Interviewer: The target is a CopG family ribbon-helix-helix protein from Acinetobacter: MKTKPFAVRLPIALATALERQAERESITVADVIRRILGQSIQSDKNQLIDQLTSLNVQVKLLINGQQQIIKKLSEFDVDMGNE

The starting minibinder is: SVLDALGPEISDLDDPNAPPLEPTPDSTVITIDIPEERADLAVRKLREFLDSLARELAAEIEAAAQ

In silico complex, binder last:
């Protein structure tokens, strides 16, 4: 597996906070960042799946409601004898 | 810096066209190795993550000053 090196410029306050986190875990600042990136990428996949599932349910409900309205309008047209 | 609206900045060290990042009195520069397969997505997520963390840290500093 090949990696690419990136340079990242960090404000001092942020860098200090990340260094303290790395010390608490006995790892490097880069390891902290890589772990968080991996968790964020995985979380986004799960969150997107949940959002798509919720949207699909809402779309199905909207379509069903729309079909009920269309059905009732069709009954009015037939009952009135419109030509 | 005039562009202090710049949050964390990221440069691809293998790209000869990418400008080098220089530290400033208010910043430092680190190197991080990112898997090549997901480099583009990871750089975007890194920027979003660092911007979010910087916002949280700024809020904590403001609260401590109260």
């Amino acid at each position: 597996m090949k990696t690419k090196p990136f340079a990242v410029r960090l404000p001092i306050a942020l860098a200090t906070a990340l260094e303290r986190q790395a010390e608490r875990e006995s790892i490097t600042v880069a390891d902290v960042i890589r772990r968080i990136l991996g968790q964020s990428i995985q979380s986004d996949k799960n969150q997107l799946i949940d959002q798509l599932t919720s949207l699909n349910v809402q779309v199905k409900l909207l379509i069903n409601g729309q079909q009920q309205i269309i059905k009732k309008l069709s009954e009015f047209d037939v009952d009135m004898g419109n030509e | 810096s005039v562009l202090d609206a710049l949050g964390p900045e990221i440069s691809d060290l293998d790209d000869p066209n990418a400008p080098p990042l220089e530290p400033t009195p208010d910043s430092t520069v680190i190197t991080i190795d990112i898997p090549e397969e997901r480099a583009d997505l990871a750089v975007r997520k890194l920027r979003e993550f660092l911007d979010s963390l910087a916002r949280e840290l700024a809020a904590e500093i403001e609260a401590a000053a109260q």

Designer: Every structure and binding outcome here is a computational prediction, not an assay result.

Interviewer: The first step changes the binder's T to M at position 28 and E to Q at position 36. What happens?

Designer: T28 makes a backbone hydrogen bond with target L10, while E36 makes one with target K2 and rests against K2 and K4. Predicted affinity holds level, so the start remains the working design. M28 reaches target A15 and E19 to no apparent benefit, and Q36 keeps the old contacts.

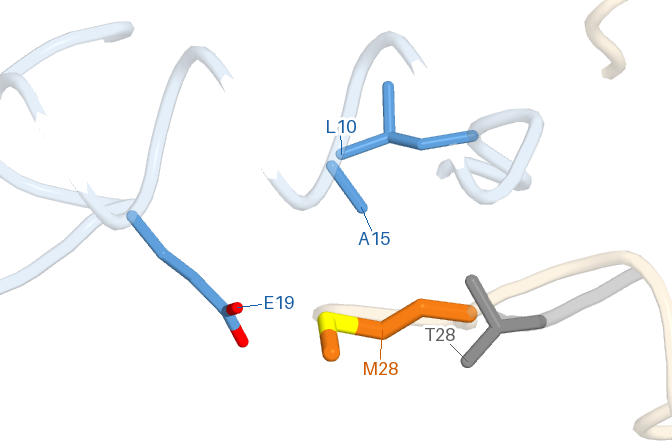
T to M at position 28, with the old side chain gray, the new one orange, and target L10, A15 and E19 blue. Throughout, dashed lines are the polar contacts of just the one model drawn; only those that persist from model to model count as bonds in the text.

Interviewer: What about S to V at position 11, D to P at position 12 and T to I at position 28?

Designer: Binder S11 and T28 pair with the target backbone at A7 and L10, and D12 touches target F6 and forms a salt bridge with K4. Predicted binding is about the same, and nothing is kept. P12 loses the bridge while I28 meets target L10 and A15, so the effects may be small or may cancel.

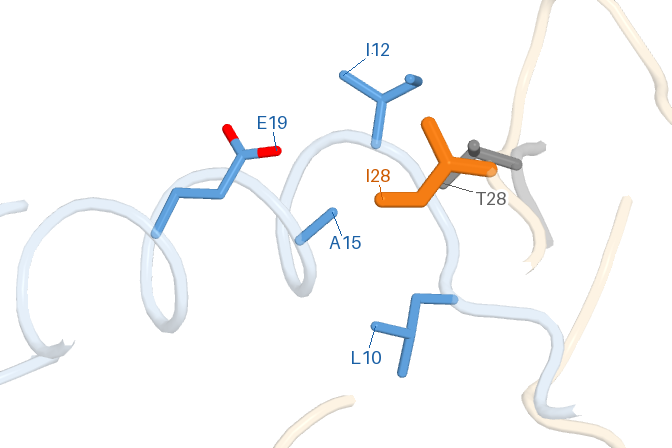
T to I at position 28, near target L10, I12, A15 and E19.

Interviewer: And I to L at position 34?

Designer: I34, in the binder's second strand, pairs with target K4 and leans on F6. Predicted affinity rises, and L34 enters the working design. It keeps both contacts, and binder L46 now reaches target V8. Leucine branches farther from the backbone, which may fit better beside the aromatic ring.

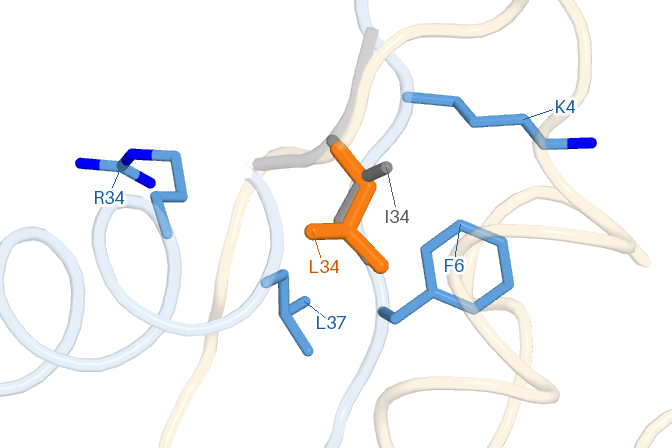
I to L at position 34, among target K4, F6, R34 and L37.

Interviewer: Next door, what does D to I at position 33 do?

Designer: D33 only grazes target T3, K4, P5 and R34. The variant is predicted to bind worse and is dropped. I33 settles against target T3 and P5, but binder K45 loses its salt bridge to target D44, which may outweigh the added contact.

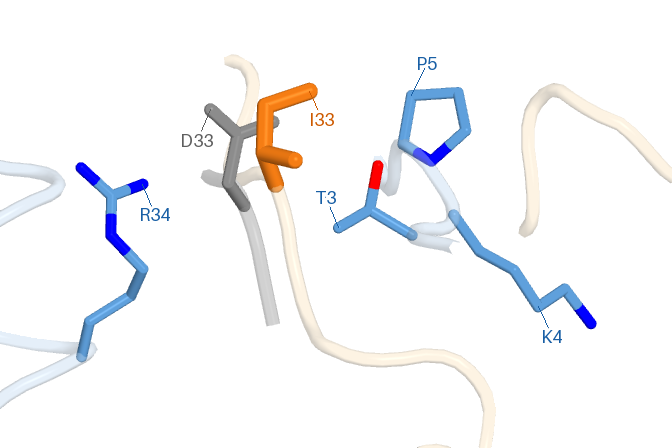
D to I at position 33, beside target T3, K4, P5 and R34.

Interviewer: How about E to Y at position 36?

Designer: This loop glutamate lies against target K2 and K4. The mutation is predicted to diminish binding, so E36 stays. Tyrosine keeps those contacts and adds target T3. Neutral glutamine is tolerated in the first step, so the ring's bulk seems a likelier cause than the lost charge.

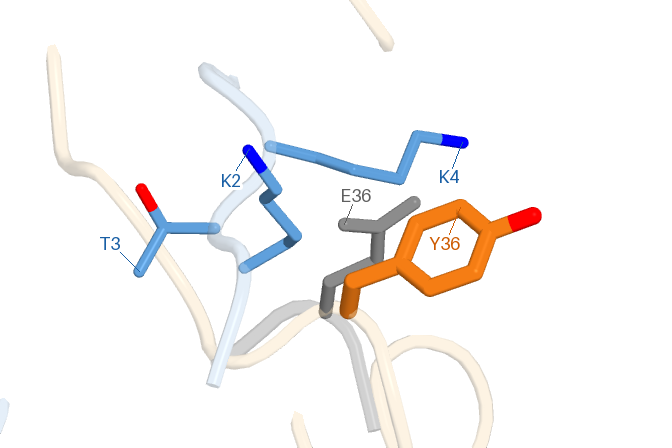
E to Y at position 36, alongside target K2, T3 and K4.

Interviewer: What comes of T to I at position 28 with S to R at position 52?

Designer: T28 pairs with target L10, and S52, on the binder's helix, has no lasting target contact. Predicted affinity is essentially unchanged, and neither is adopted. I28 adds target A15, again without evident reward, and R52 finds no steady partner.

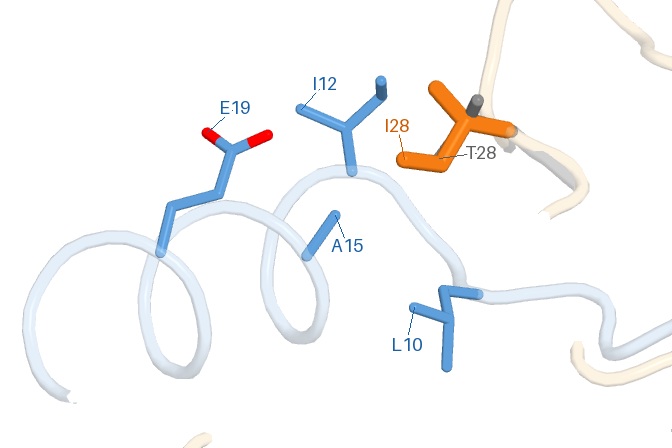
T to I at position 28, with target L10, I12, A15 and E19.

Interviewer: Take S to V at position 11, I to L at position 30 and D to W at position 33.

Designer: S11 pairs with target A7, I30 pairs with target V8 and touches L10, and D33 skims target T3 to P5 and R34. Together they are predicted to boost binding, and all three carry forward. V11 and L30 keep the old contacts, while W33 covers target T3 to P5 and hydrogen-bonds through its backbone to R34. This step alone cannot assign the credit.

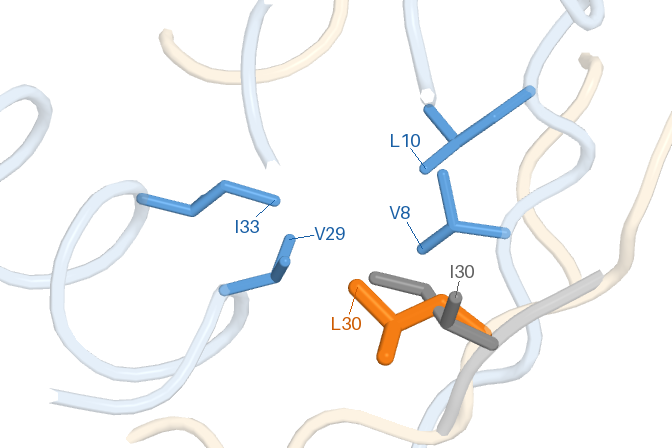
I to L at position 30, among target V8, L10, V29 and I33.

Interviewer: What if one is reversed, W to D at position 33?

Designer: That removes the ring lying across target T3, K4 and P5. Predicted binding hardly moves, and the working design keeps W33. D33 retains the backbone bond to target R34, and binder K45 gains a hydrogen bond to target S40. The previous gain therefore probably comes from V11, L30 or both.

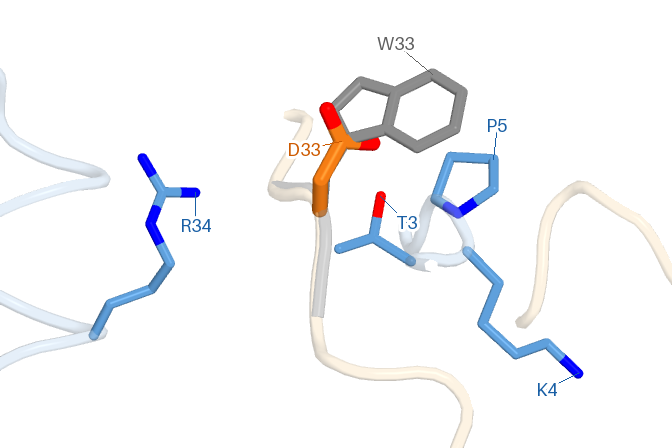
W to D at position 33, near target T3, K4, P5 and R34.

Interviewer: And G to R at position 7?

Designer: G7 sits in a binder loop with no stable hold on the target. Predicted affinity falls sharply, so glycine stays. R7 merely brushes target P11, while binder L30 loses target L10 and binder I32 loses target A30 and R34. Glycine may permit a loop shape that helps seat the strands.

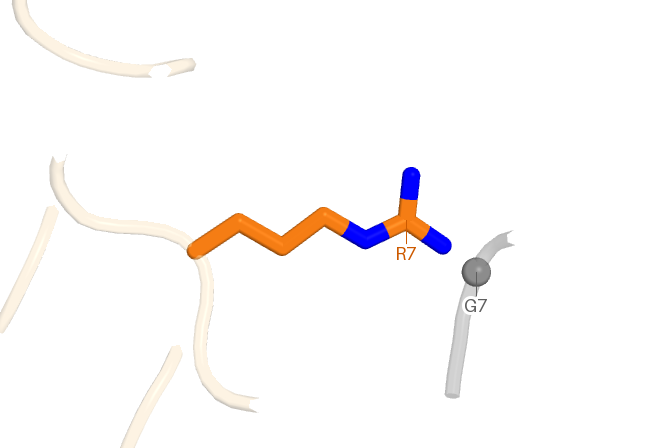
G to R at position 7, with no target residue close enough to draw.

Interviewer: What follows from W to D at position 33 plus L to V at position 57?

Designer: W33 covers target T3 to P5, and L57, on the helix, touches target A13 and L14. This version is predicted to bind better and becomes the working design. D33 keeps its bond to target R34, and V57 touches only target L14. Since the position 33 mutation is neutral alone, valine is the likely contributor, though the contacts don't show why.

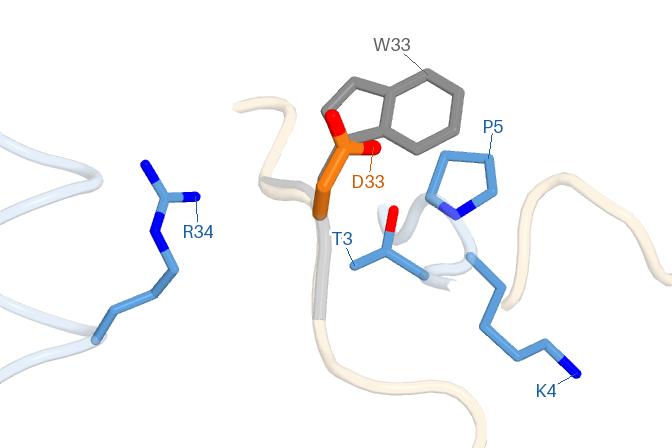
W to D at position 33, beside target T3, K4, P5 and R34.

Interviewer: How do I to M at position 32 and L to I at position 53 fare?

Designer: I32 pairs with target F6 and nestles against A30, I33 and R34 on a target helix. L53 meets target L14 and L18. Predicted affinity falls steeply, and both mutations are discarded. M32 trades target R34 for V8, and I53 loses target L18. Either could loosen the fit against the target's helices.

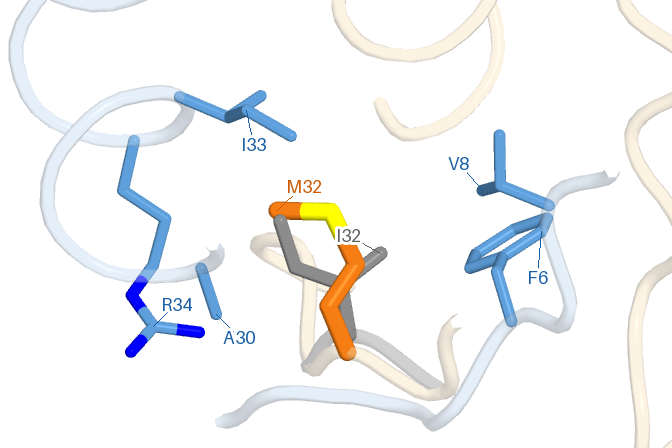
I to M at position 32, among target F6, V8, A30, I33 and R34.

Interviewer: What about L to V at position 30 with A to Q at position 39?

Designer: L30 contacts target L10, and A39, on the helix, sits against target F6. The pair is predicted to bind far worse and is left behind. V30 keeps its contacts, Q39 adds target K4, and binder D33 loses its bond to target R34. Glutamine may crowd its site, or valine may underfill its own.

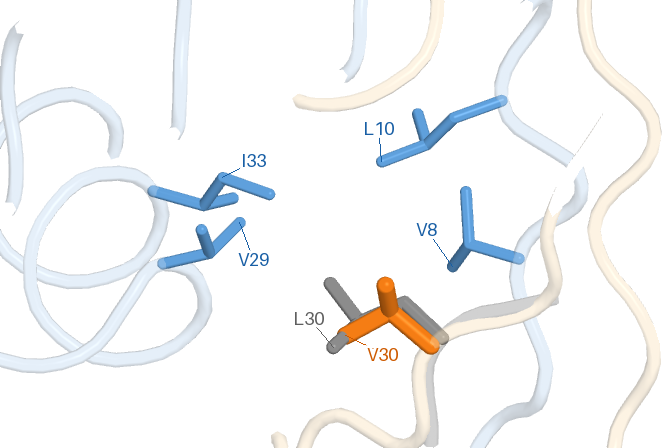
L to V at position 30, near target V8, L10, V29 and I33.

Interviewer: Consider P to E at position 23, T to I at position 28 and L to I at position 30.

Designer: Loop residue P23 grazes target R9, while T28 and L30 both engage target L10. Predicted affinity falls, so the working design stands. E23 and I30 have the same partners as before, and I28 adds target A15. I28 appears in two neutral steps, so suspicion rests on losing proline's rigidity or leucine's shape.

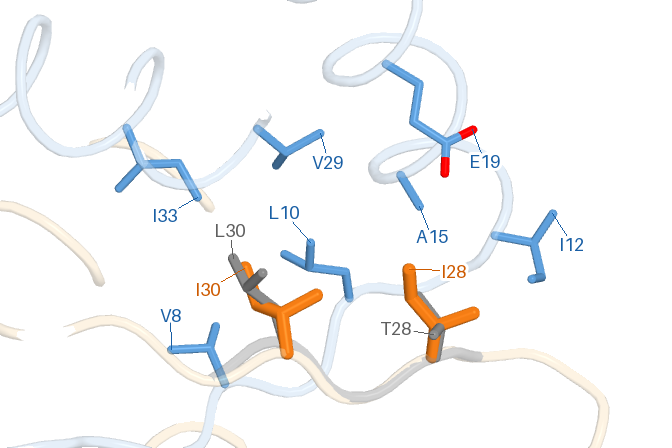
L to I at position 30 and T to I at position 28, with target V8, L10, A15 and neighbours.

Interviewer: And T to V at position 28, D to G at position 33 and L to I at position 34?

Designer: The old residues bond through their backbones to target L10, R34 and K4, respectively. The combination is predicted to diminish binding greatly and is not kept. V28 and I34 hold their bonds, G33 loses its own, and binder A39 leaves target F6. Undoing the favorable leucine probably hurts, and glycine may slacken the strand.

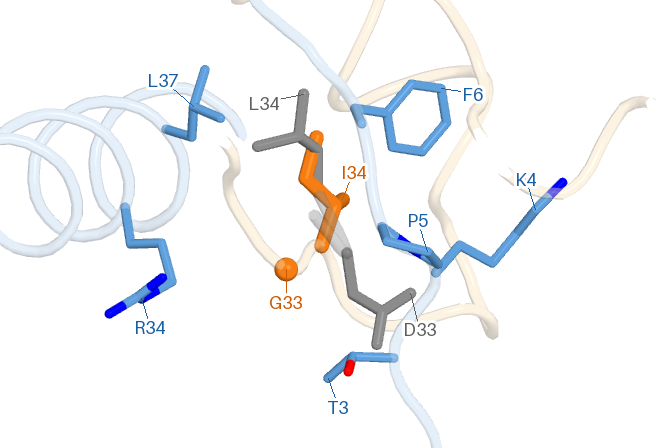
L to I at position 34 and D to G at position 33, with target T3 to F6, R34 and L37.

Interviewer: What does I to E at position 32 do?

Designer: I32 rests on target A30, I33 and R34. Predicted affinity falls a long way, so isoleucine remains. Glutamate preserves the backbone pairing but, of those three, touches only target I33. Burying a charge in this largely nonpolar spot is probably costly.

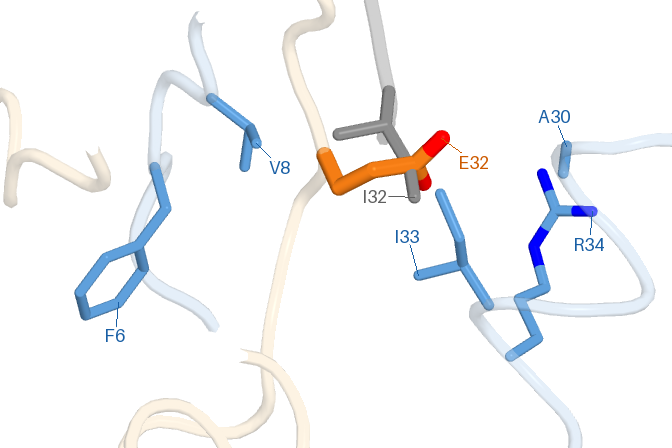
I to E at position 32, among target F6, V8, A30, I33 and R34.

Interviewer: How about I to V at position 32 with L to Y at position 34?

Designer: I32 fills that same spot, and L34 leans on target F6. The variant is predicted to bind much worse and is set aside. V32 loses target R34. Y34 abandons target F6 for R34, L37 and I41, and hydrogen-bonds to the G38 backbone. Binder K45 also loses its bonds to target S40 and D44. The new contacts apparently cannot repay these losses.

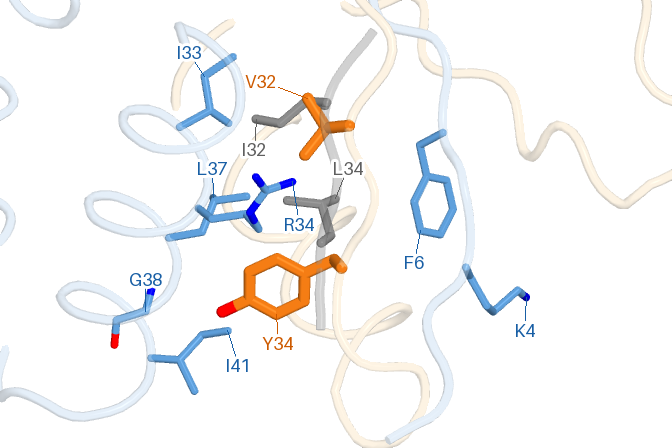
I to V at position 32 and L to Y at position 34, with target F6, R34, L37, G38 and I41.

Interviewer: And F to M at position 49?

Designer: F49, on the helix, spans target L18 and I36. Predicted affinity falls, and phenylalanine stays. M49 keeps target I36 but exchanges L18 for L37. A flexible chain may cover this surface less well than a broad ring.

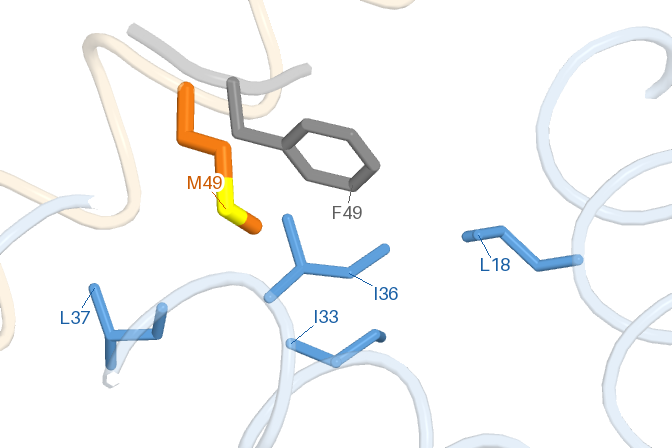
F to M at position 49, near target L18, I33, I36 and L37.

Interviewer: Which design comes out best?

Designer: The one carrying V11, L30, L34 and V57, predicted to bind far better than the start: SVLDALGPEIVDLDDPNAPPLEPTPDSTVLTIDLPEERADLAVRKLREFLDSLAREVAAEIEAAAQ

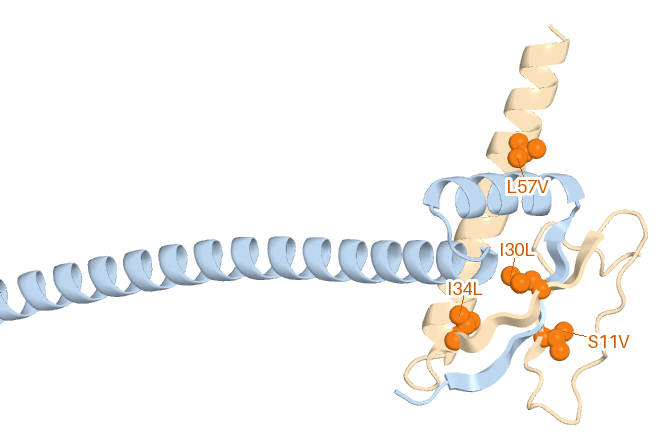
The final complex, with the target pale blue, the binder pale orange, and side chains that differ from the start as orange spheres.

Interviewer: So what does this target want from a binder?

Designer: The predictions favor two binder strands pairing with the target's backbone along K2 to I12, and a helix laying nonpolar side chains over target L14, L18, I36 and L37. Binder E9, D12 and K45 add modelled salt bridges to target R9, K4 and D44.

On the binder, they favor isoleucine at 32 against the target helix, leucine at 34 beside target F6, phenylalanine at 49 and glycine at 7. Valine at 57 probably helps, while support for V11, L30, A39 and L53 comes only from combined mutations. Extra contact at 28 or 33 brings no clear predicted gain. The predictions argue against a negative charge at 32, isoleucine at 33, tyrosine at 36 and, less certainly, bulkier residues at 34 and 39.